User: The target is the STAS/SEC14 domain-containing protein from an unclassified Marinomonas.

Target sequence: MAFSLAREENNIIKVVFNDAVDFQQRVAAVDQVCQLVQEGEVVKLLVDLSHFENLMTLEEQEKFGIYLASQDELENAKVASVTAHACSENVIVEAVAFTNGYQVVNFHSLKDAQAWLLGEFN

Starting antibody Fv, numbered sequentially along each chain: VH: EVKLEESGGGLVQPGGSMKLSCAASGFIFNYFYMNWVRQSPEKGLEWVAEINNVSPFAAIYYAESVKERFTILRDDSKSSVYLQMNSLRAEDTGIYYCSRPGLQGSSDPEYSKDVWGAGTTVTVSS VL: DIQMTQSPTSLSASVGETVTITCRTSENVDNYLTWYQQKQGKSPQVLVYNANKLEDGVPSRFSGSGSGTQYSLKINSLQPEDFGTYYCQHNEEYPLTFGGGTKLEIK

All effects on binding here, and the structures behind them, come from computation rather than measurement.

For the first step, what do the heavy-chain edits H:Y31S and H:F57Y do together with the light-chain edit L:N91Y?

Reply: This variant is predicted to bind far more weakly. In the starting design, H:Y31 in CDR-H1 hydrogen-bonds to target E62 and lies against I92, A95 and V96. H:F57 touches target Q103, while L:N91 grazes H85 and A86. The variant has no reliable pose. Serine's small size is a plausible cause, but the three edits cannot be separated here.

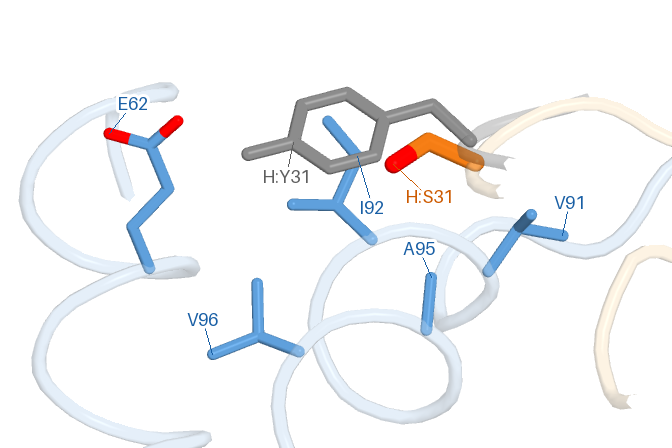
H:Y31S, laid onto the earlier pose, near target E62, V91, I92, A95 and V96, with the old side chain gray, the new one orange and target residues blue. The close-ups each come from a single predicted structure, whose polar contacts are dashed; the text follows the consensus of the predictions, so the two can differ.

User: What about H:N30L?

Reply: It is predicted to be advantageous and becomes the current lead. The CDR-H1 asparagine only brushes target A95 and T99, whereas leucine packs against A95, probably a better match for that nonpolar side chain. H:P56 also gains contact with target V105.

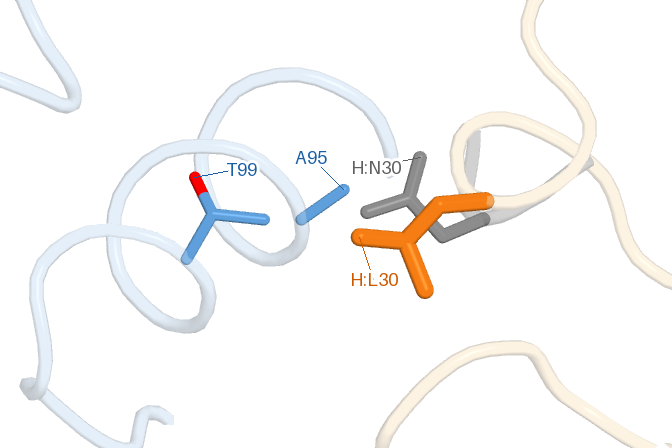
H:N30L beside target A95 and T99.

User: Next is H:Y111V, in CDR-H3.

Reply: The edit is predicted to be tolerated, with no gain, so the current lead stays. Tyrosine touches target L58 and I92, and valine keeps only L58. The ring seems dispensable in this pose.

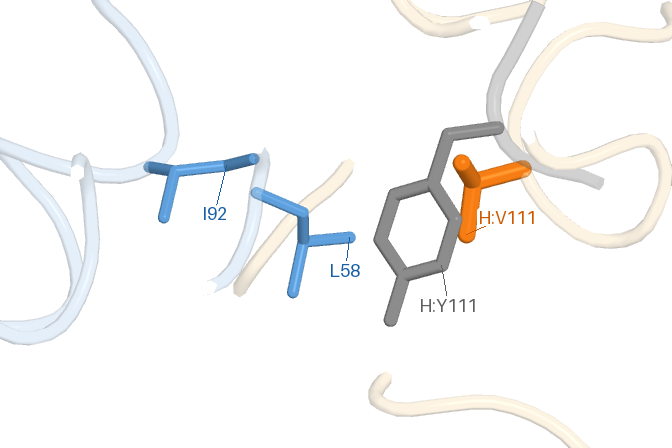
H:Y111V with target L58 and I92.

User: And L:Y32P, in CDR-L1?

Reply: Predicted binding is about the same, and the edit is not kept. Proline rests against target H85 as tyrosine does, suggesting that this contact needs no aromatic ring.

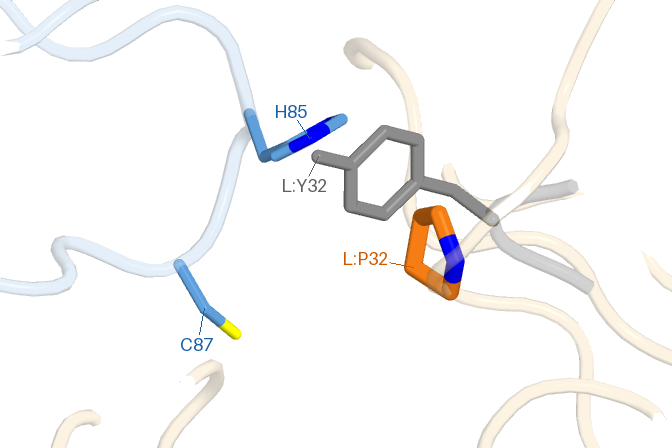
L:Y32P near target H85 and C87.

User: How does H:Q104Y fare?

Reply: It is predicted to be neutral and is left behind. The CDR-H3 glutamine touches target C87 and makes a backbone hydrogen bond with S88. Tyrosine keeps C87 and adds E89 but loses the bond, which may be an even trade.

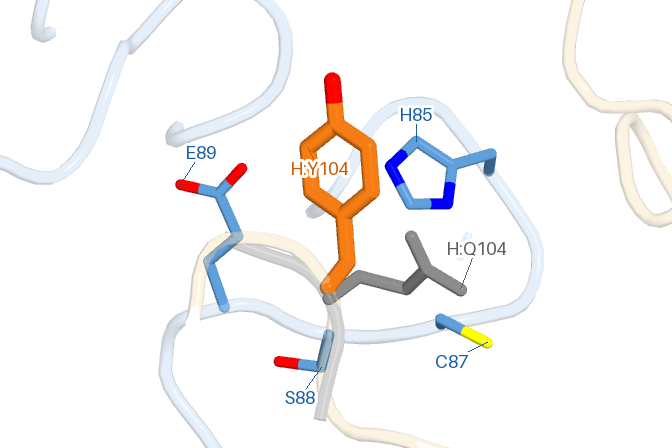
H:Q104Y among target H85, C87, S88 and E89.

User: What does H:S55G do in CDR-H2?

Reply: The design is predicted to bind more tightly and takes over as the current lead. Serine has no lasting target contact, and glycine just skims F98 and Q103. Its neighbours adjust: H:P56 moves from target V105 to F98, and H:F57 gains Q103. Glycine's backbone freedom may help the loop settle.

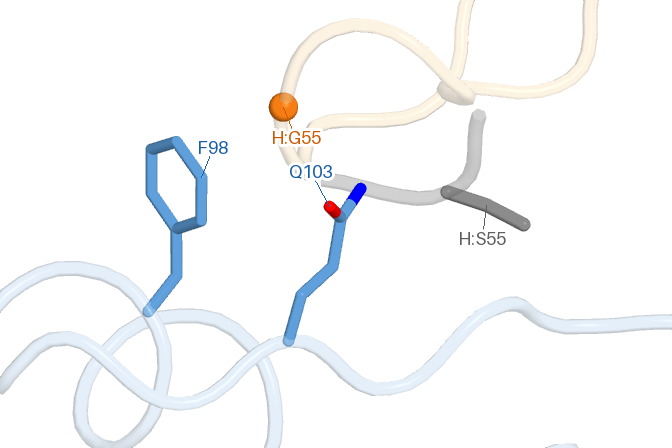
H:S55G, with the old binder laid onto the new pose, near target F98 and Q103.

User: What if H:F57Y is made alone?

Reply: It is predicted to be tolerated, without displacing the current lead. Either ring sits against target Q103 and V105, although framework residue H:Y61 loses its contact and hydrogen bond with target H108. This edit therefore seems an unlikely cause of the first step's result.

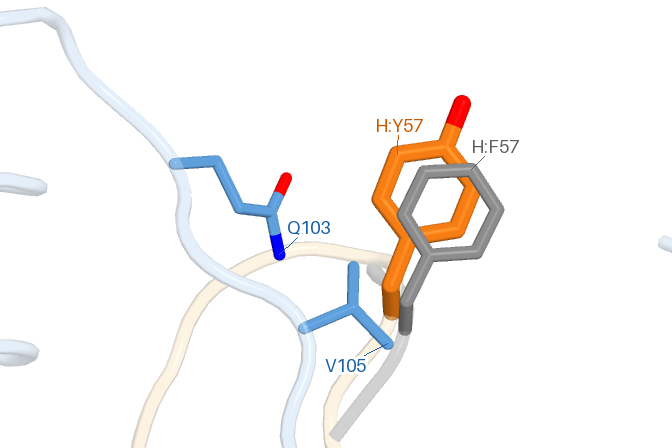
H:F57Y against target Q103 and V105.

User: What about reversing a CDR-H3 charge with H:E110K?

Reply: That is predicted to be damaging, so the current lead stands. Neither side chain holds a steady target contact. Elsewhere, H:Y61 loses its hydrogen bond to target H108 and H:N53 gains packing on V91. The same bond is lost harmlessly in the previous step, so the contacts leave this outcome unexplained.

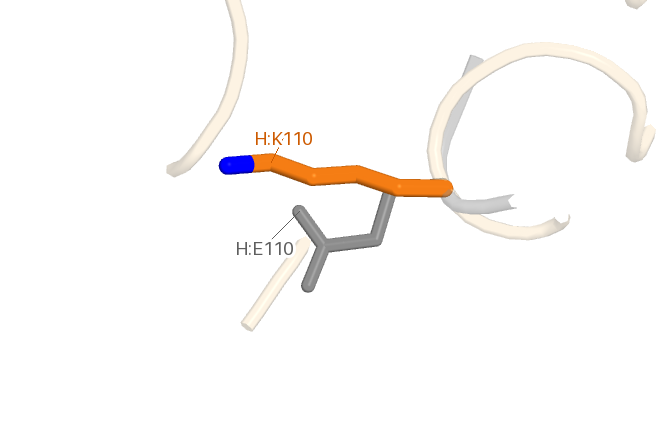
H:E110K, with no target residue close enough to be drawn.

User: Now take H:G105I, H:E110K and H:K113M together.

Reply: This CDR-H3 combination is predicted to bind more tightly, and all three edits enter the current lead. H:G105 grazes target M56 and E89, the isoleucine grazes Q61, and the other two positions have no stable contact before or after.

The pose shifts, however. H:L30 gains target F98, and H:Y33 gains C87 and a hydrogen bond to E94, while H:P56, H:L103 and H:Y111 let go of F98, I92 and L58 respectively. The benefit may come from this repositioning. No single edit can be credited, particularly as H:E110K alone is unfavorable.

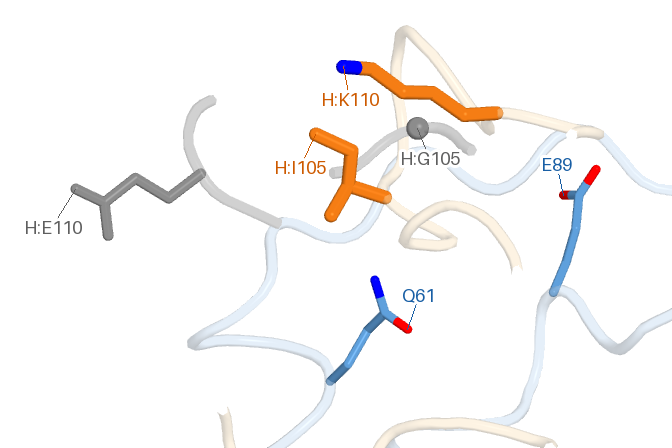
H:G105I and H:E110K with target Q61 and E89.

User: How about H:Y33V, H:S107T and L:Y32N?

Reply: They are predicted to be severely damaging and are dropped. H:Y33 in CDR-H1 packs against target C87, S88 and V91 and hydrogen-bonds to E94, but valine keeps only C87. L:N32 retains the hydrogen bond to target H85 without the ring's packing. Position H:107 goes from brushing target N54 to packing on L55. Losing H:Y33 looks costliest, though no variant isolates it.

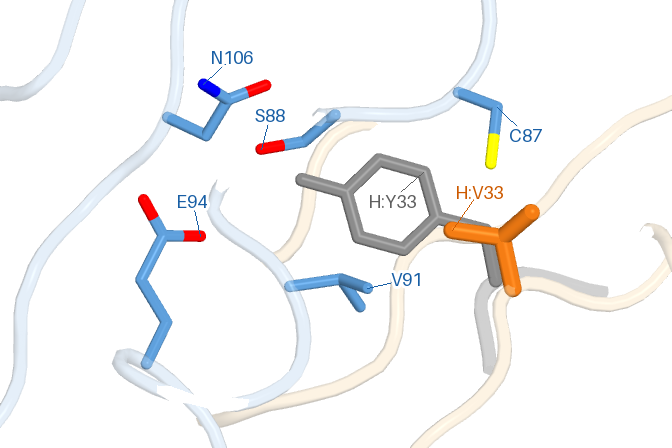
H:Y33V near target C87, S88, V91, E94 and N106.

User: What happens with H:N53L in CDR-H2?

Reply: The variant is predicted to bind more weakly and is set aside. Asparagine hydrogen-bonds to the backbone of target V91. Leucine packs against V91, E94 and A95 but cannot make that bond, and H:L30 and H:Y111 lose target F98 and H85 respectively. A well-placed polar group appears to outweigh extra packing here.

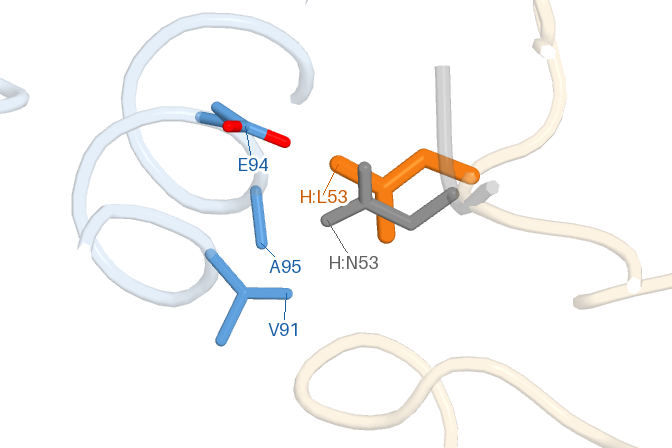
H:N53L beside target V91, E94 and A95.

User: And H:Y31E?

Reply: It is predicted to bind far more weakly, so the current lead is unchanged. Tyrosine's hydrogen bond to target E62 and its packing on I92, A95 and V96 give way to no dependable pose. Glutamate would put a negative charge beside E62 and against a nonpolar patch, both probably unfavorable.

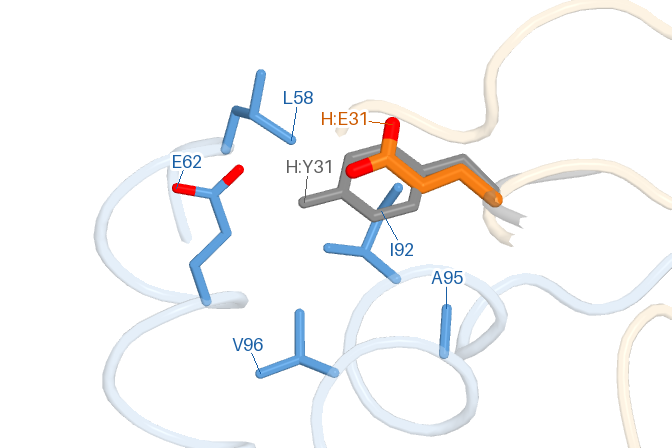
H:Y31E with target L58, E62, I92, A95 and V96.

User: What do H:Y31I, H:P109R and L:E92V give?

Reply: The set is predicted to be very damaging and is not kept. In the current lead, H:P109 rests on target E89 and L:E92 hydrogen-bonds to H85. Valine cannot make that bond, nor can isoleucine replace tyrosine's bond to target E62. With no settled pose, the blame cannot be apportioned.

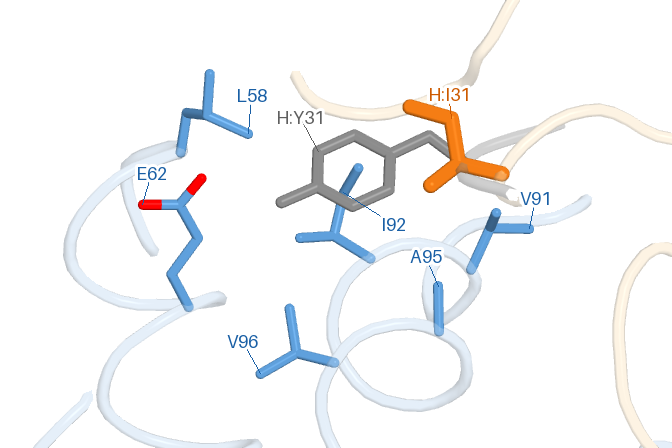
H:Y31I near target L58, E62, V91, I92, A95 and V96.

User: What about another aromatic residue, H:Y31W?

Reply: It is predicted to bind more weakly than the current lead, which stays, though the drop is smaller than with glutamate. Tryptophan packs against target L58, E62 and I92 but loses A95, V96 and the hydrogen bond to E62. A ring seems to preserve part of the fit, while tyrosine's shape and hydroxyl suit the site better.

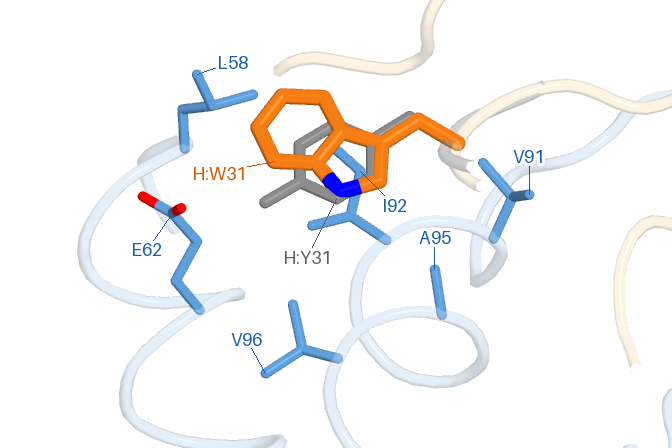
H:Y31W among target L58, E62, V91, I92, A95 and V96.

User: How do H:Y31R, H:N53V and H:V54A fare?

Reply: Binding is predicted to be much weaker, and none is carried forward. No convincing pose emerges. Arginine could in principle pair with target E62, but it lacks tyrosine's ring. Valine cannot make H:N53's bond to the target V91 backbone, and alanine shortens H:V54, which lies against target E94, F98 and Q103. Any of these could contribute.

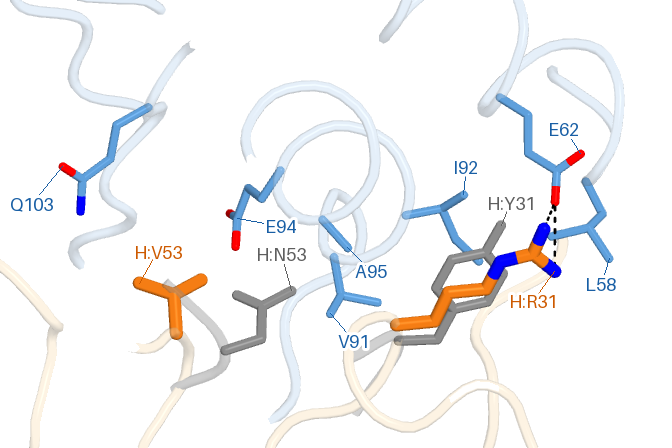
H:Y31R and H:N53V with target L58, E62, V91, I92, E94, A95 and Q103.

User: And H:Y31Q with H:Q104H and H:Y111N?

Reply: These are predicted to be strongly damaging, leaving the current lead in place. H:Q31 only skims target E62, V91, I92 and A95, without the hydrogen bond. H:H104 keeps target E89 but loses S88 and V91. H:N111 merely brushes target C87, where tyrosine packs on H85 and E89 and hydrogen-bonds to E89. The losses probably add up.

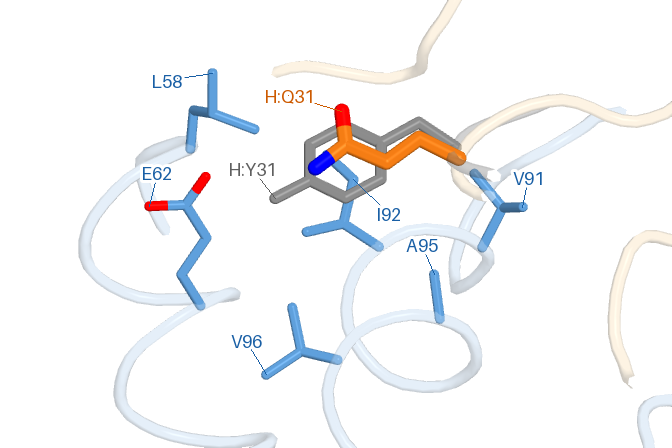
H:Y31Q near target L58, E62, V91, I92, A95 and V96.

User: Which design is best overall?

Reply: The one carrying H:N30L, H:S55G, H:G105I, H:E110K and H:K113M. It is predicted to bind far more tightly than the start, with a confidently modelled interface.

Final sequence: VH: EVKLEESGGGLVQPGGSMKLSCAASGFIFLYFYMNWVRQSPEKGLEWVAEINNVGPFAAIYYAESVKERFTILRDDSKSSVYLQMNSLRAEDTGIYYCSRPGLQISSDPKYSMDVWGAGTTVTVSS VL: DIQMTQSPTSLSASVGETVTITCRTSENVDNYLTWYQQKQGKSPQVLVYNANKLEDGVPSRFSGSGSGTQYSLKINSLQPEDFGTYYCQHNEEYPLTFGGGTKLEIK

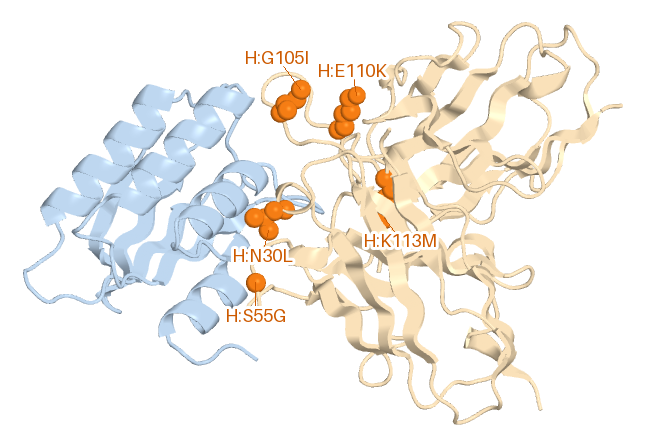
The whole final complex, with the target pale blue, the binder pale orange and side chains that differ from the start as orange spheres.

User: What does this target want from a binder?

Reply: The predictions favor tyrosine at H:31, covering target I92, A95 and V96 while hydrogen-bonding to E62. Every variant that replaces it fares worse, although only glutamate and tryptophan are tried alone. They also favor leucine at H:30 against target A95 and F98, asparagine at H:53 for the V91 backbone, and glycine at H:55. Tyrosine at H:33, reaching target E94, probably matters too.

The target loop from H85 to E89 is held by H:Q104, H:P109, H:Y111, L:Y32, L:N91, L:E92 and L:Y94 through packing and hydrogen bonds. Positions H:104, H:111 and L:32 accept substitutions before the pose shifts, as does H:57, but that tolerance may not carry over.

The predictions argue against a negative charge facing target E62, against trading the hydrogen bonds of H:Y31 or H:N53 for bulk, and against adopting H:E110K without its accompanying CDR-H3 edits.